# Mutations in a nanobody designed against the REDY-like protein HapK

Target, HapK from Atribacterota (possibly a single domain): MKQMQVIINLFNLKPGADAEEFKKWSKKVDQRTAPSQKGVYSLKVVELKKNDKGVNYQFAEIIKVLSNEAWEEALKTDEMIEVVKQWGKWGDSSSLVSWYGDLF

Starting nanobody, numbered sequentially along the chain: QVQLVESGGGLVQPGGSLRLSCAASGFHIVYASMGWYRQAPGKQRELVARFAINDPNNYADSVKGRFTISGDNAKNTVYLQMNSLKPEDTAVYYCNAKRLFPLFSFGKDDYWGQGTQVTVSS

Structure prediction before any mutation:
Amino acid sequence: MKQMQVIINLFNLKPGADAEEFKKWSKKVDQRTAPSQKGVYSLKVVELKKNDKGVNYQFAEIIKVLSNEAWEEALKTDEMIEVVKQWGKWGDSSSLVSWYGDLF
Amino acid sequence: QVQLVESGGGLVQPGGSLRLSCAASGFHIVYASMGWYRQAPGKQRELVARFAINDPNNYADSVKGRFTISGDNAKNTVYLQMNSLKPEDTAVYYCNAKRLFPLFSFGKDDYWGQGTQVTVSS
């Protein structure tokens, strides 16, 4: 029986960052590169519209993986290192909050 | 497991140069803020230089223009090039890694190396 895990990242962009440029890059580069890695099934990014608790994040990143271990191995590849460097043009790494868990 | 291993310390005359290396394992340096700290006998540990791939480098005032922090992604190594060394630079130099990107295997907020001695003396 296959068990998948999901990484959930919440983050904001840097002040003054171009959100439309980020979204185009994310679709063409991040969301295509991550699933090419071993044990990474999909990476999707959601632009968050509302939060009923007053906690504000601009984006959620949802990554379906074989396991967190597979995800962390993918992060060691040259391709993913380059993607994360490019993400840093827009992304505010200090805002980033992450979980992983079992998909049921 | 996260490990940081410093090297390149030693004895050097005033005006000389040294290059410190910090080899990281268990994570890639792109996912962290990497820093060099130093501690002289009887003094508190102080920041010397800090590097994060997406942020400008940060230097202590006492080393600006003389020291340069840099990274080599292929070797997963951070360097501190120290030029125009002065006796006041004598200290144990420590590598530090602070998590920027969420890596769950990076279980603490930060990690420290064992330190490498730099002695600037005639």

All structures and binding outcomes were computational predictions, and none was measured.

## Histidine 28 to asparagine, phenylalanine 104 to glycine, aspartate 109 to tyrosine

In the starting binder, His28 (CDR1) rested against target Ile81. Phe104 (CDR3) lay on target Ser98, Trp99 and Tyr100, with a backbone hydrogen bond to Glu72, while binder Asp109 had no consistent partner. The candidate ranked worse and could not be placed reliably. Losing the phenyl ring and loosening the loop may have contributed.

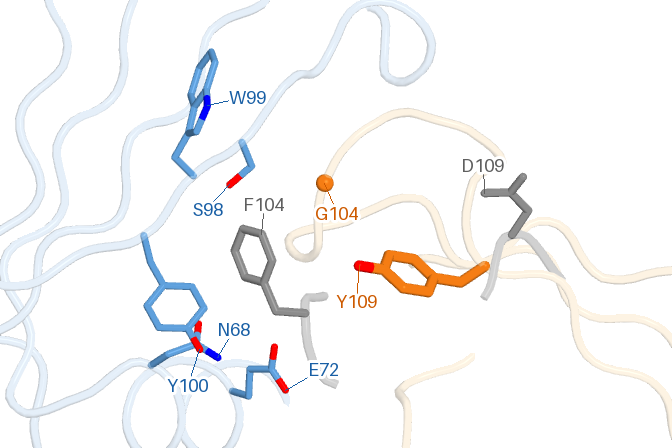
Phenylalanine 104 to glycine and aspartate 109 to tyrosine, overlaid on the earlier pose near target Glu72 and Trp99 (old side chains gray, new orange, target blue). The close-ups each come from a single predicted structure, whose polar contacts are dashed; some don't hold up in repeat predictions, and the text doesn't count them.

## Histidine 28 to asparagine, tyrosine 31 to glycine, leucine 100 to lysine, phenylalanine 104 to tyrosine

Besides His28 and Phe104, this candidate changed binder Tyr31, which contacted target Leu75 and Val84 and hydrogen-bonded to the Leu75 backbone, and binder Leu100, which grazed target Ser93. It ranked far worse, and its binding mode was uncertain. Glycine could supply neither the ring nor the hydroxyl of Tyr31, a plausible cost.

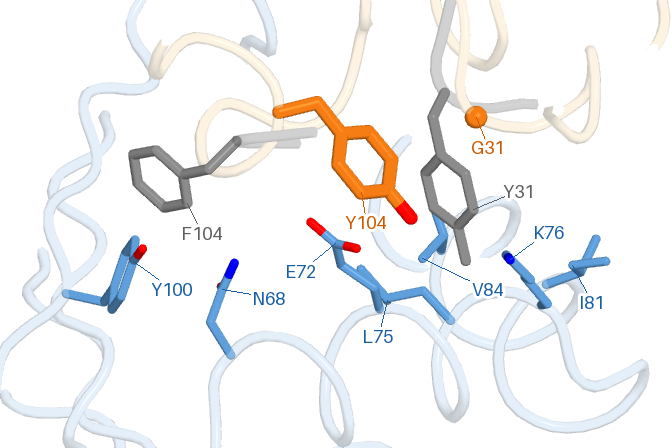
Phenylalanine 104 to tyrosine and tyrosine 31 to glycine, with target Glu72, Leu75 and Val84.

## Alanine 52 to valine, asparagine 54 to glutamine, phenylalanine 104 to proline

In CDR2, Ala52 had no regular contact and Asn54 touched target Gly88; binder Phe104 lay along target Ser98 to Tyr100. Predicted affinity was higher, and the candidate became the running best. Binder Val52 brushed target Ser93, and the longer Gln54 reached target Lys85, hydrogen-bonding to its backbone. Binder Pro104 sat against the target helix at Asn68, Glu69 and Glu72. The added hydrogen bond and a stiffer CDR3 could both have helped.

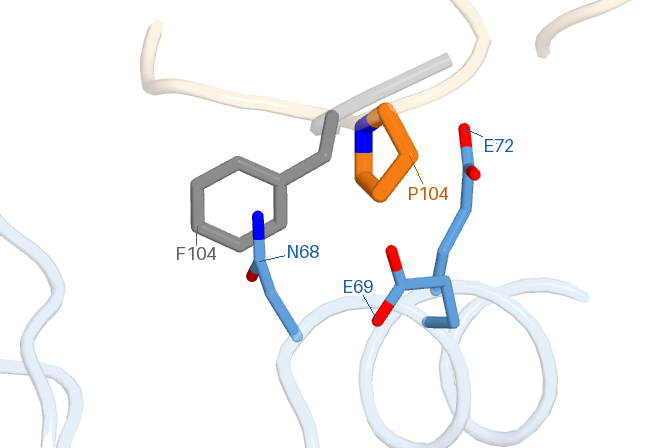
Phenylalanine 104 to proline beside target Asn68, Glu69 and Glu72, with the old binder overlaid on the new pose.

## Aspartate 55 to valine, phenylalanine 101 to histidine, proline 104 to leucine

Binder Asp55 formed a salt bridge with target Lys14 and a hydrogen bond with Ser93. Binder Phe101 touched target Leu75, and Pro104 the Glu72 helix. These mutations were predicted to destabilize the complex strongly. Binder Val55 and Leu104 kept only faint contacts, and His101 met target Leu96 instead. Lost charge pairing and looser helix contact were likely causes.

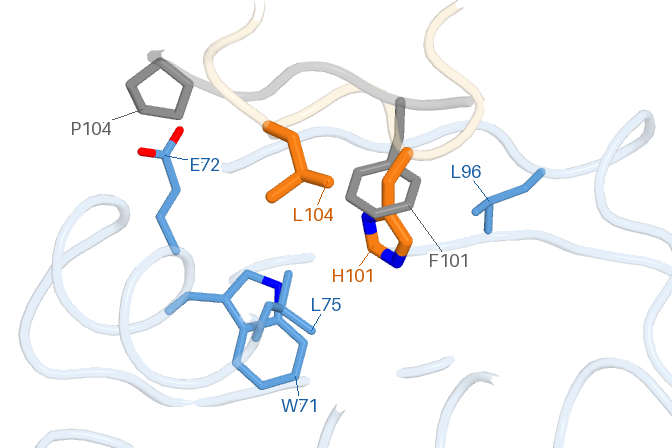
Proline 104 to leucine and phenylalanine 101 to histidine near target Glu72, Leu75 and Leu96, with the old binder overlaid on the new pose.

## Tyrosine 31 to tryptophan, glutamine 54 to glutamate, phenylalanine 101 to serine

Binder Tyr31 now hydrogen-bonded to the backbones of target Leu75 and Ile81, Gln54 engaged target Lys85, and Phe101 touched target Leu75. Predicted affinity was much lower, and no dependable pose emerged. Changing both aromatic residues around target Leu75 may have disrupted that hydrophobic patch.

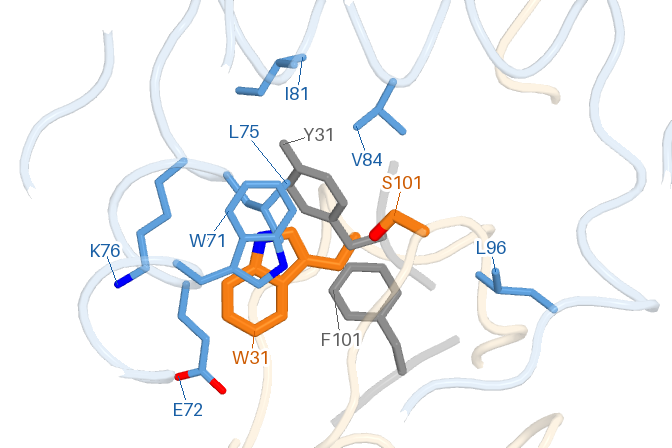
Tyrosine 31 to tryptophan and phenylalanine 101 to serine around target Leu75 and Val84.

## Phenylalanine 101 to methionine, leucine 103 to phenylalanine, serine 105 to glycine

In CDR3, Phe101 met target Leu75, Leu103 lay against target Glu72, and Ser105 hydrogen-bonded to that glutamate through backbone and side chain. The candidate ranked worse. Binder Met101 reached target Val84 and Trp87, and Phe103 added target Leu75 and Lys76, but Gly105 lost the hydrogen bonds. The new packing apparently did not compensate.

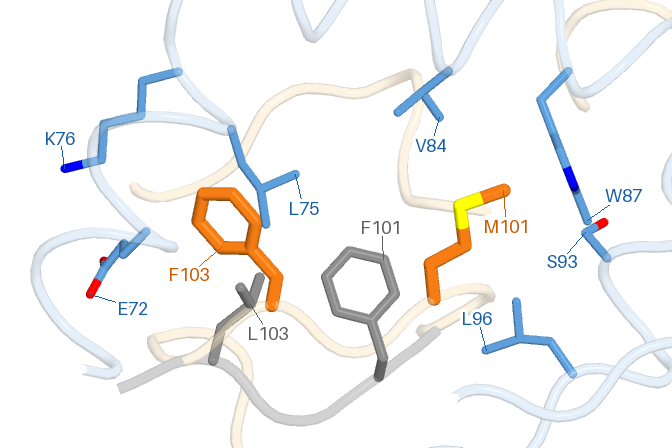
Phenylalanine 101 to methionine and leucine 103 to phenylalanine, with target Glu72, Leu75 and Trp87.

## Tyrosine 31 to threonine, proline 102 to alanine, leucine 103 to tyrosine, serine 105 to isoleucine

Binder Tyr31 spanned target Leu75, Ile81 and Val84, Pro102 touched target Ser98 and Tyr100, and Leu103 and Ser105 engaged target Glu72. Predicted affinity fell. Binder Thr31 retained only target Leu75, Ala102 hydrogen-bonded through its backbone to target Ser98, and Tyr103 and Ile105 met target Tyr100. Binder Arg99 gained a salt bridge to target Glu72, which seemingly did not offset the lost helix contacts.

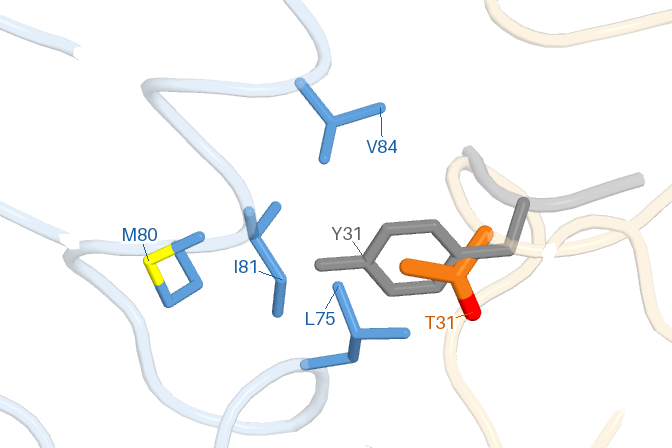
Tyrosine 31 to threonine beside target Leu75, Ile81 and Val84.

## Glutamine 54 to glutamate, arginine 99 to proline, proline 102 to serine, glycine 107 to serine

Binder Gln54 contacted target Lys85 and Gly88, and Pro102 contacted target Ser98 and Tyr100. Binder Arg99 and Gly107 had no lasting partners. This candidate ranked far better and became the running best. Binder Glu54 still touched target Lys85, without the hydrogen bond, Ser102 skimmed target Asn68 and Tyr100, and Leu103 gained target Leu75. Pro99 and Ser107 stayed off the target. Contacts did not explain so large a gain; a better-shaped CDR3 was one possibility.

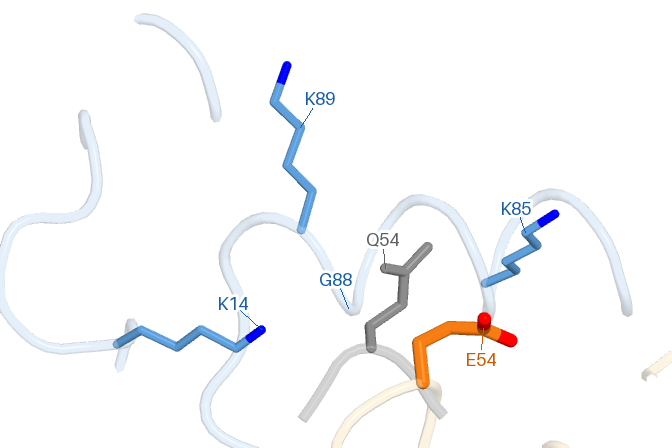
Glutamine 54 to glutamate near target Lys85, Gly88 and Lys89.

## Valine 52 to threonine, aspartate 55 to tyrosine, proline 104 to tryptophan, phenylalanine 106 to tyrosine

Binder Val52 and Phe106 lightly touched target Ser93 and Glu72, respectively. Binder Asp55 paired with target Lys14, and Pro104 fitted against the Glu72 helix. Predicted affinity dropped sharply, and the pose shifted. Binder Tyr55 exchanged the salt bridge for packing with target Lys14 and hydrogen bonds to Asp92 and Ser93. Trp104 kept just a backbone hydrogen bond to target Glu72, while Thr52 and Tyr106 disengaged. The bulky rings may have displaced the binder.

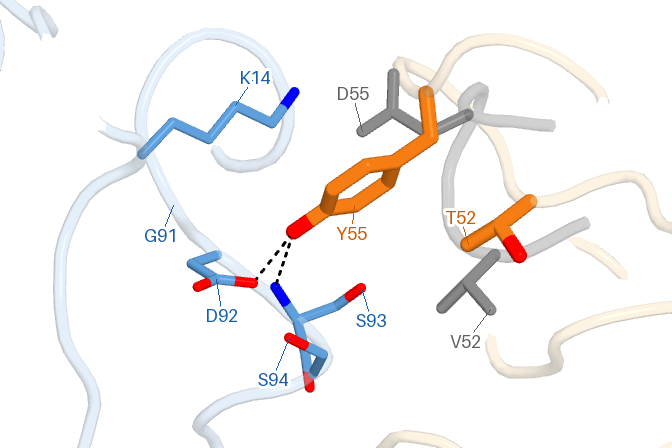
Aspartate 55 to tyrosine and valine 52 to threonine, with target Lys14, Asp92 and Ser93.

## Histidine 28 to tyrosine, leucine 100 to tyrosine, serine 102 to glutamine

Binder His28 touched target Ile81, while Leu100 grazed target Leu96 and Ser102 grazed target Asn68 and Tyr100. The candidate ranked far worse. Binder Tyr28 added target Lys76, binder Tyr100 met target Ser93, and Gln102 remained peripheral. However, binder Tyr31 lost its hydrogen bond to target Ile81, and binder Val30 and Ile53 lost target Val84 and Trp87, suggesting that the larger residues disturbed the central fit.

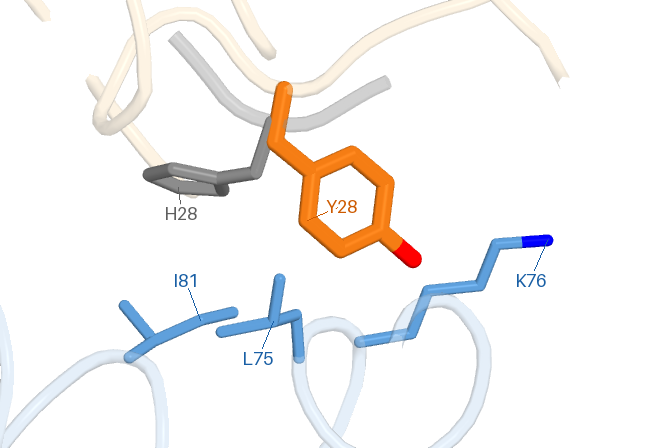
Histidine 28 to tyrosine beside target Lys76 and Ile81.

## Glutamate 54 to glutamine, asparagine 57 to threonine

In CDR2, Glu54 lay against target Lys85, and Asn57 had no consistent partner. The pair of mutations was predicted to stabilize the complex and was carried forward. Binder Gln54 restored the hydrogen bond to the target Lys85 backbone, Ile53 gained target Gly88, and Leu100 settled against target Ser93. Unlike a carboxylate, an amide can donate to a backbone carbonyl, which may explain the gain, although an indirect effect of the noncontacting Thr57 remained possible.

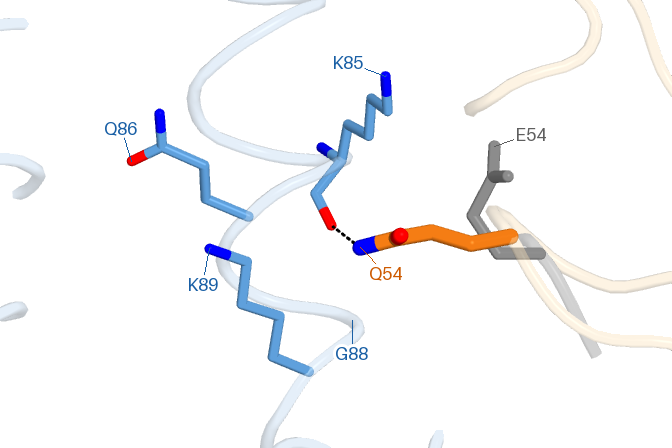
Glutamate 54 to glutamine beside target Lys85 and Gly88.

## Tyrosine 31 to arginine, leucine 100 to proline, phenylalanine 101 to leucine, leucine 103 to proline

Binder Tyr31, Phe101 and Leu103 all contacted target Leu75, and binder Leu100 touched target Ser93. The candidate ranked far worse, with no trustworthy placement. A charge at the hydrophobic patch and extra prolines in CDR3 were both plausible liabilities.

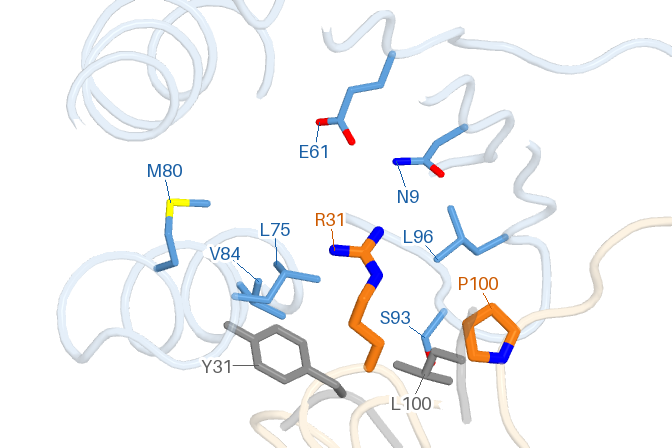
Tyrosine 31 to arginine and leucine 100 to proline, with target Leu75, Val84 and Ser93.

## Tyrosine 31 to serine, proline 104 to lysine

Binder Tyr31 bridged target Leu75, Ile81 and Val84, while Pro104 adjoined target Asn68, Glu69 and Glu72. A large destabilization of the complex was predicted. Both replacements made only glancing contacts. Serine was probably too short, and binder Lys104 formed no salt bridge despite the nearby target glutamates.

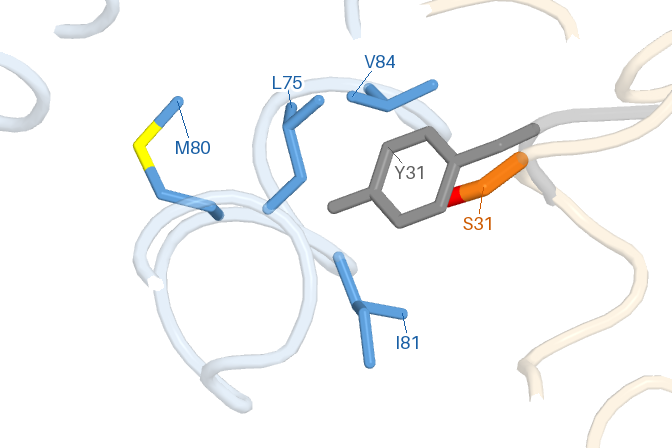
Tyrosine 31 to serine near target Leu75, Ile81 and Val84.

## Tyrosine 31 to aspartate, aspartate 55 to tyrosine, serine 102 to alanine, phenylalanine 106 to arginine

Binder Tyr31 occupied the target's Leu75 patch, and Asp55 paired with target Lys14. Binder Ser102 and Phe106 brushed target Asn68 and Glu72, respectively. Predicted affinity was far lower, and the pose was unresolved. Placing a carboxylate among hydrophobic residues while removing the salt bridge was probably costly.

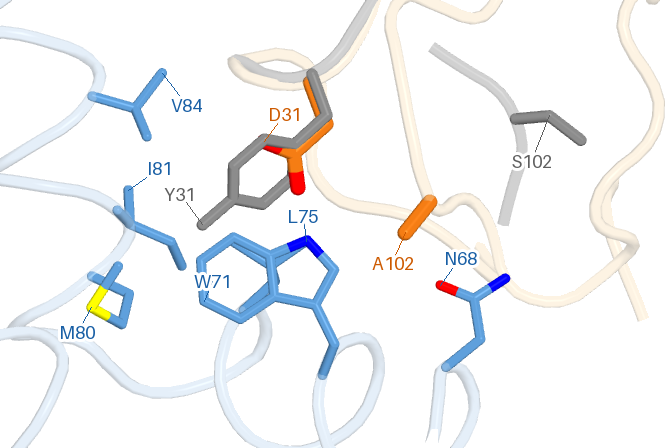
Tyrosine 31 to aspartate and serine 102 to alanine, overlaid on the earlier pose near target Asn68, Leu75 and Ile81.

## Isoleucine 53 to valine, glutamine 54 to glutamate, leucine 103 to phenylalanine, serine 105 to arginine

Binder Ile53 contacted target Lys85, Trp87 and Gly88, and Leu103 contacted target Glu72 and Leu75. Binder Gln54 and Ser105 hydrogen-bonded to target Lys85 and Glu72, respectively. The candidate ranked much worse. Val53 kept only target Gly88, Glu54 lost its hydrogen bond, and Phe103 retained leucine's partners. Binder Arg105 formed salt bridges with target Glu72 and Glu73 but approached the like-charged Lys76. Repulsion and weaker CDR2 contact may have outweighed those bridges.

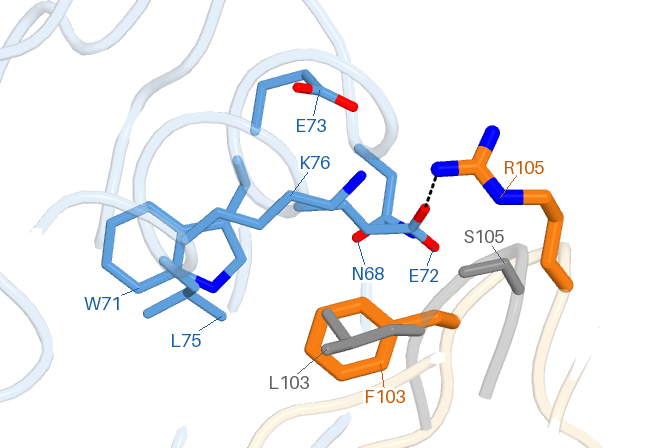
Leucine 103 to phenylalanine and serine 105 to arginine, with target Glu72, Glu73 and Lys76.

## Tyrosine 31 to leucine, glutamine 54 to alanine, proline 104 to glycine, serine 105 to tyrosine

Binder Tyr31 and Gln54 hydrogen-bonded to the target backbone, while Pro104 and Ser105 engaged target Glu72. The mutations were predicted to destabilize the complex severely, and no credible pose remained. Every CDR lost a hydrogen-bonding side chain or had one reshaped, which probably left too little anchoring.

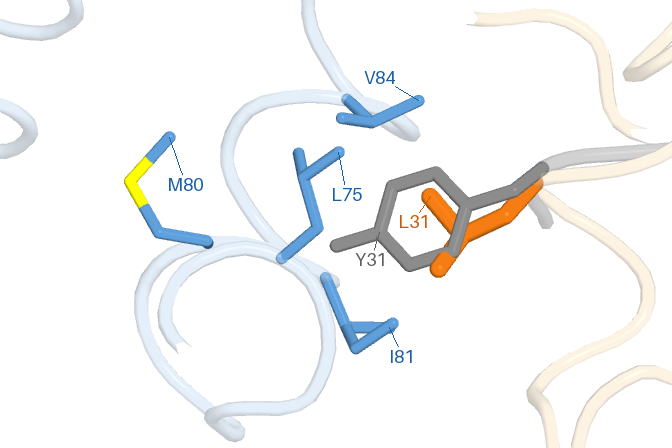
Tyrosine 31 to leucine beside target Leu75, Ile81 and Val84.

## Valine 30 to isoleucine, aspartate 55 to glutamate, leucine 103 to threonine, proline 104 to valine

Binder Val30 touched target Ile81, Val84 and Lys85, Asp55 paired with target Lys14, and Leu103 and Pro104 lined the Glu72 helix. Predicted affinity was lower. Ile30, Glu55 and Val104 preserved their predecessors' contacts, and Thr103 and Val104 added hydrogen bonds to that helix. Yet binder Thr103 lost target Leu75, and Tyr31 lost its bond to target Ile81, possibly the greater cost.

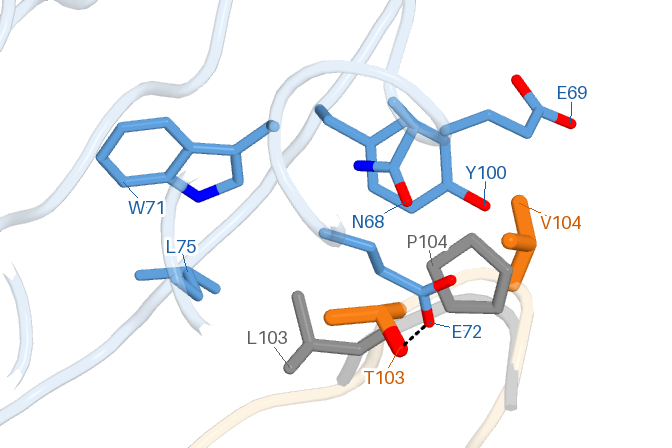
Proline 104 to valine and leucine 103 to threonine, with target Asn68, Glu72 and Leu75.

## Tyrosine 31 to phenylalanine, leucine 100 to aspartate

Binder Tyr31 hydrogen-bonded to the backbones of target Leu75 and Ile81, and Leu100 rested against target Ser93. The candidate ranked far worse and could not be positioned with confidence. The missing hydroxyl may have mattered, but its effect could not be separated from the new charge at binder position 100.

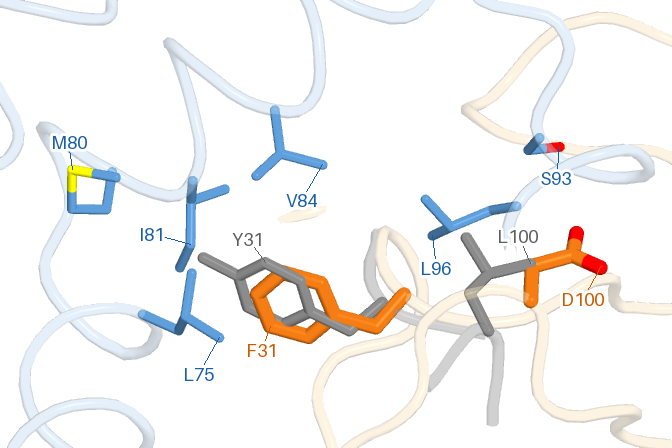
Tyrosine 31 to phenylalanine and leucine 100 to aspartate, with target Leu75, Ile81 and Ser93.

## Isoleucine 53 to aspartate, glutamine 54 to leucine, leucine 100 to phenylalanine

Binder Ile53 and Gln54 engaged the target helix around Lys85, and Leu100 touched target Ser93. Predicted affinity declined steeply. Binder Asp53 hydrogen-bonded to target Ser93 but lost Lys85 and Trp87. Leu54 touched target Lys85 without a hydrogen bond, and Phe100 kept target Ser93. The weakened hold of CDR2 on the helix was a likely cause.

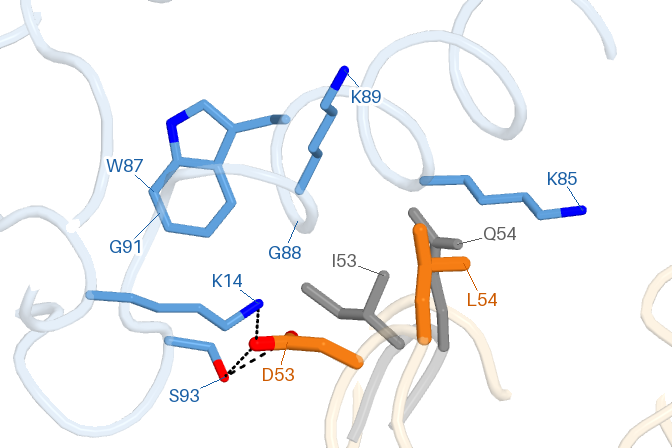
Isoleucine 53 to aspartate and glutamine 54 to leucine, with target Lys85, Trp87 and Ser93.

## The best design and what the predictions favored

The best design overall combined alanine 52 to valine, asparagine 54 to glutamine, asparagine 57 to threonine, arginine 99 to proline, proline 102 to serine, phenylalanine 104 to proline and glycine 107 to serine. It ranked far better than the start, and its interface was predicted with confidence.

Final sequence: QVQLVESGGGLVQPGGSLRLSCAASGFHIVYASMGWYRQAPGKQRELVARFVIQDPTNYADSVKGRFTISGDNAKNTVYLQMNSLKPEDTAVYYCNAKPLFSLPSFSKDDYWGQGTQVTVSS

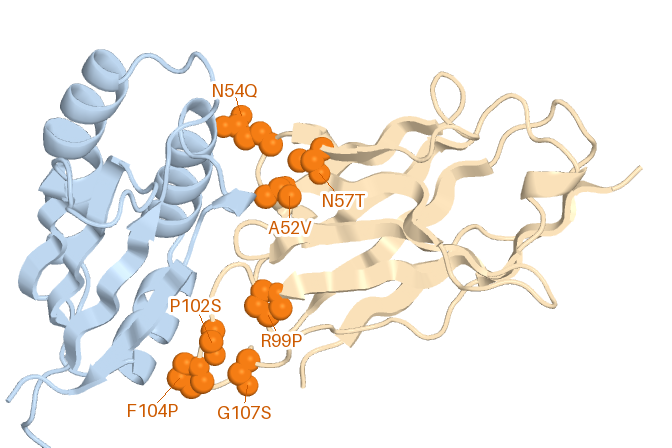
The final complex, with the target pale blue, the binder pale orange and side chains differing from the start as orange spheres.

Because mutations always came in groups, individual preferences remained inferences. The predictions favored covering the target's Leu75, Ile81 and Val84 patch with binder His28, Val30, Tyr31, Phe101 and Leu103. Tyr31 combined a ring with hydrogen bonds to the target backbone, and every candidate replacing it ranked worse.

In CDR2, they favored hydrophobic Ile53 against target Trp87, a neutral amide at position 54 for the target Lys85 backbone, and acidic Asp55 opposite target Lys14. In CDR3, they favored Leu100 beside target Ser93, with compact Pro104 and small, polar Ser105 at target Glu72. They disfavored charges at binder positions 31, 53 and 100, bulky replacements at 55, 104 and 105, and new peripheral contacts gained at the expense of the central ones.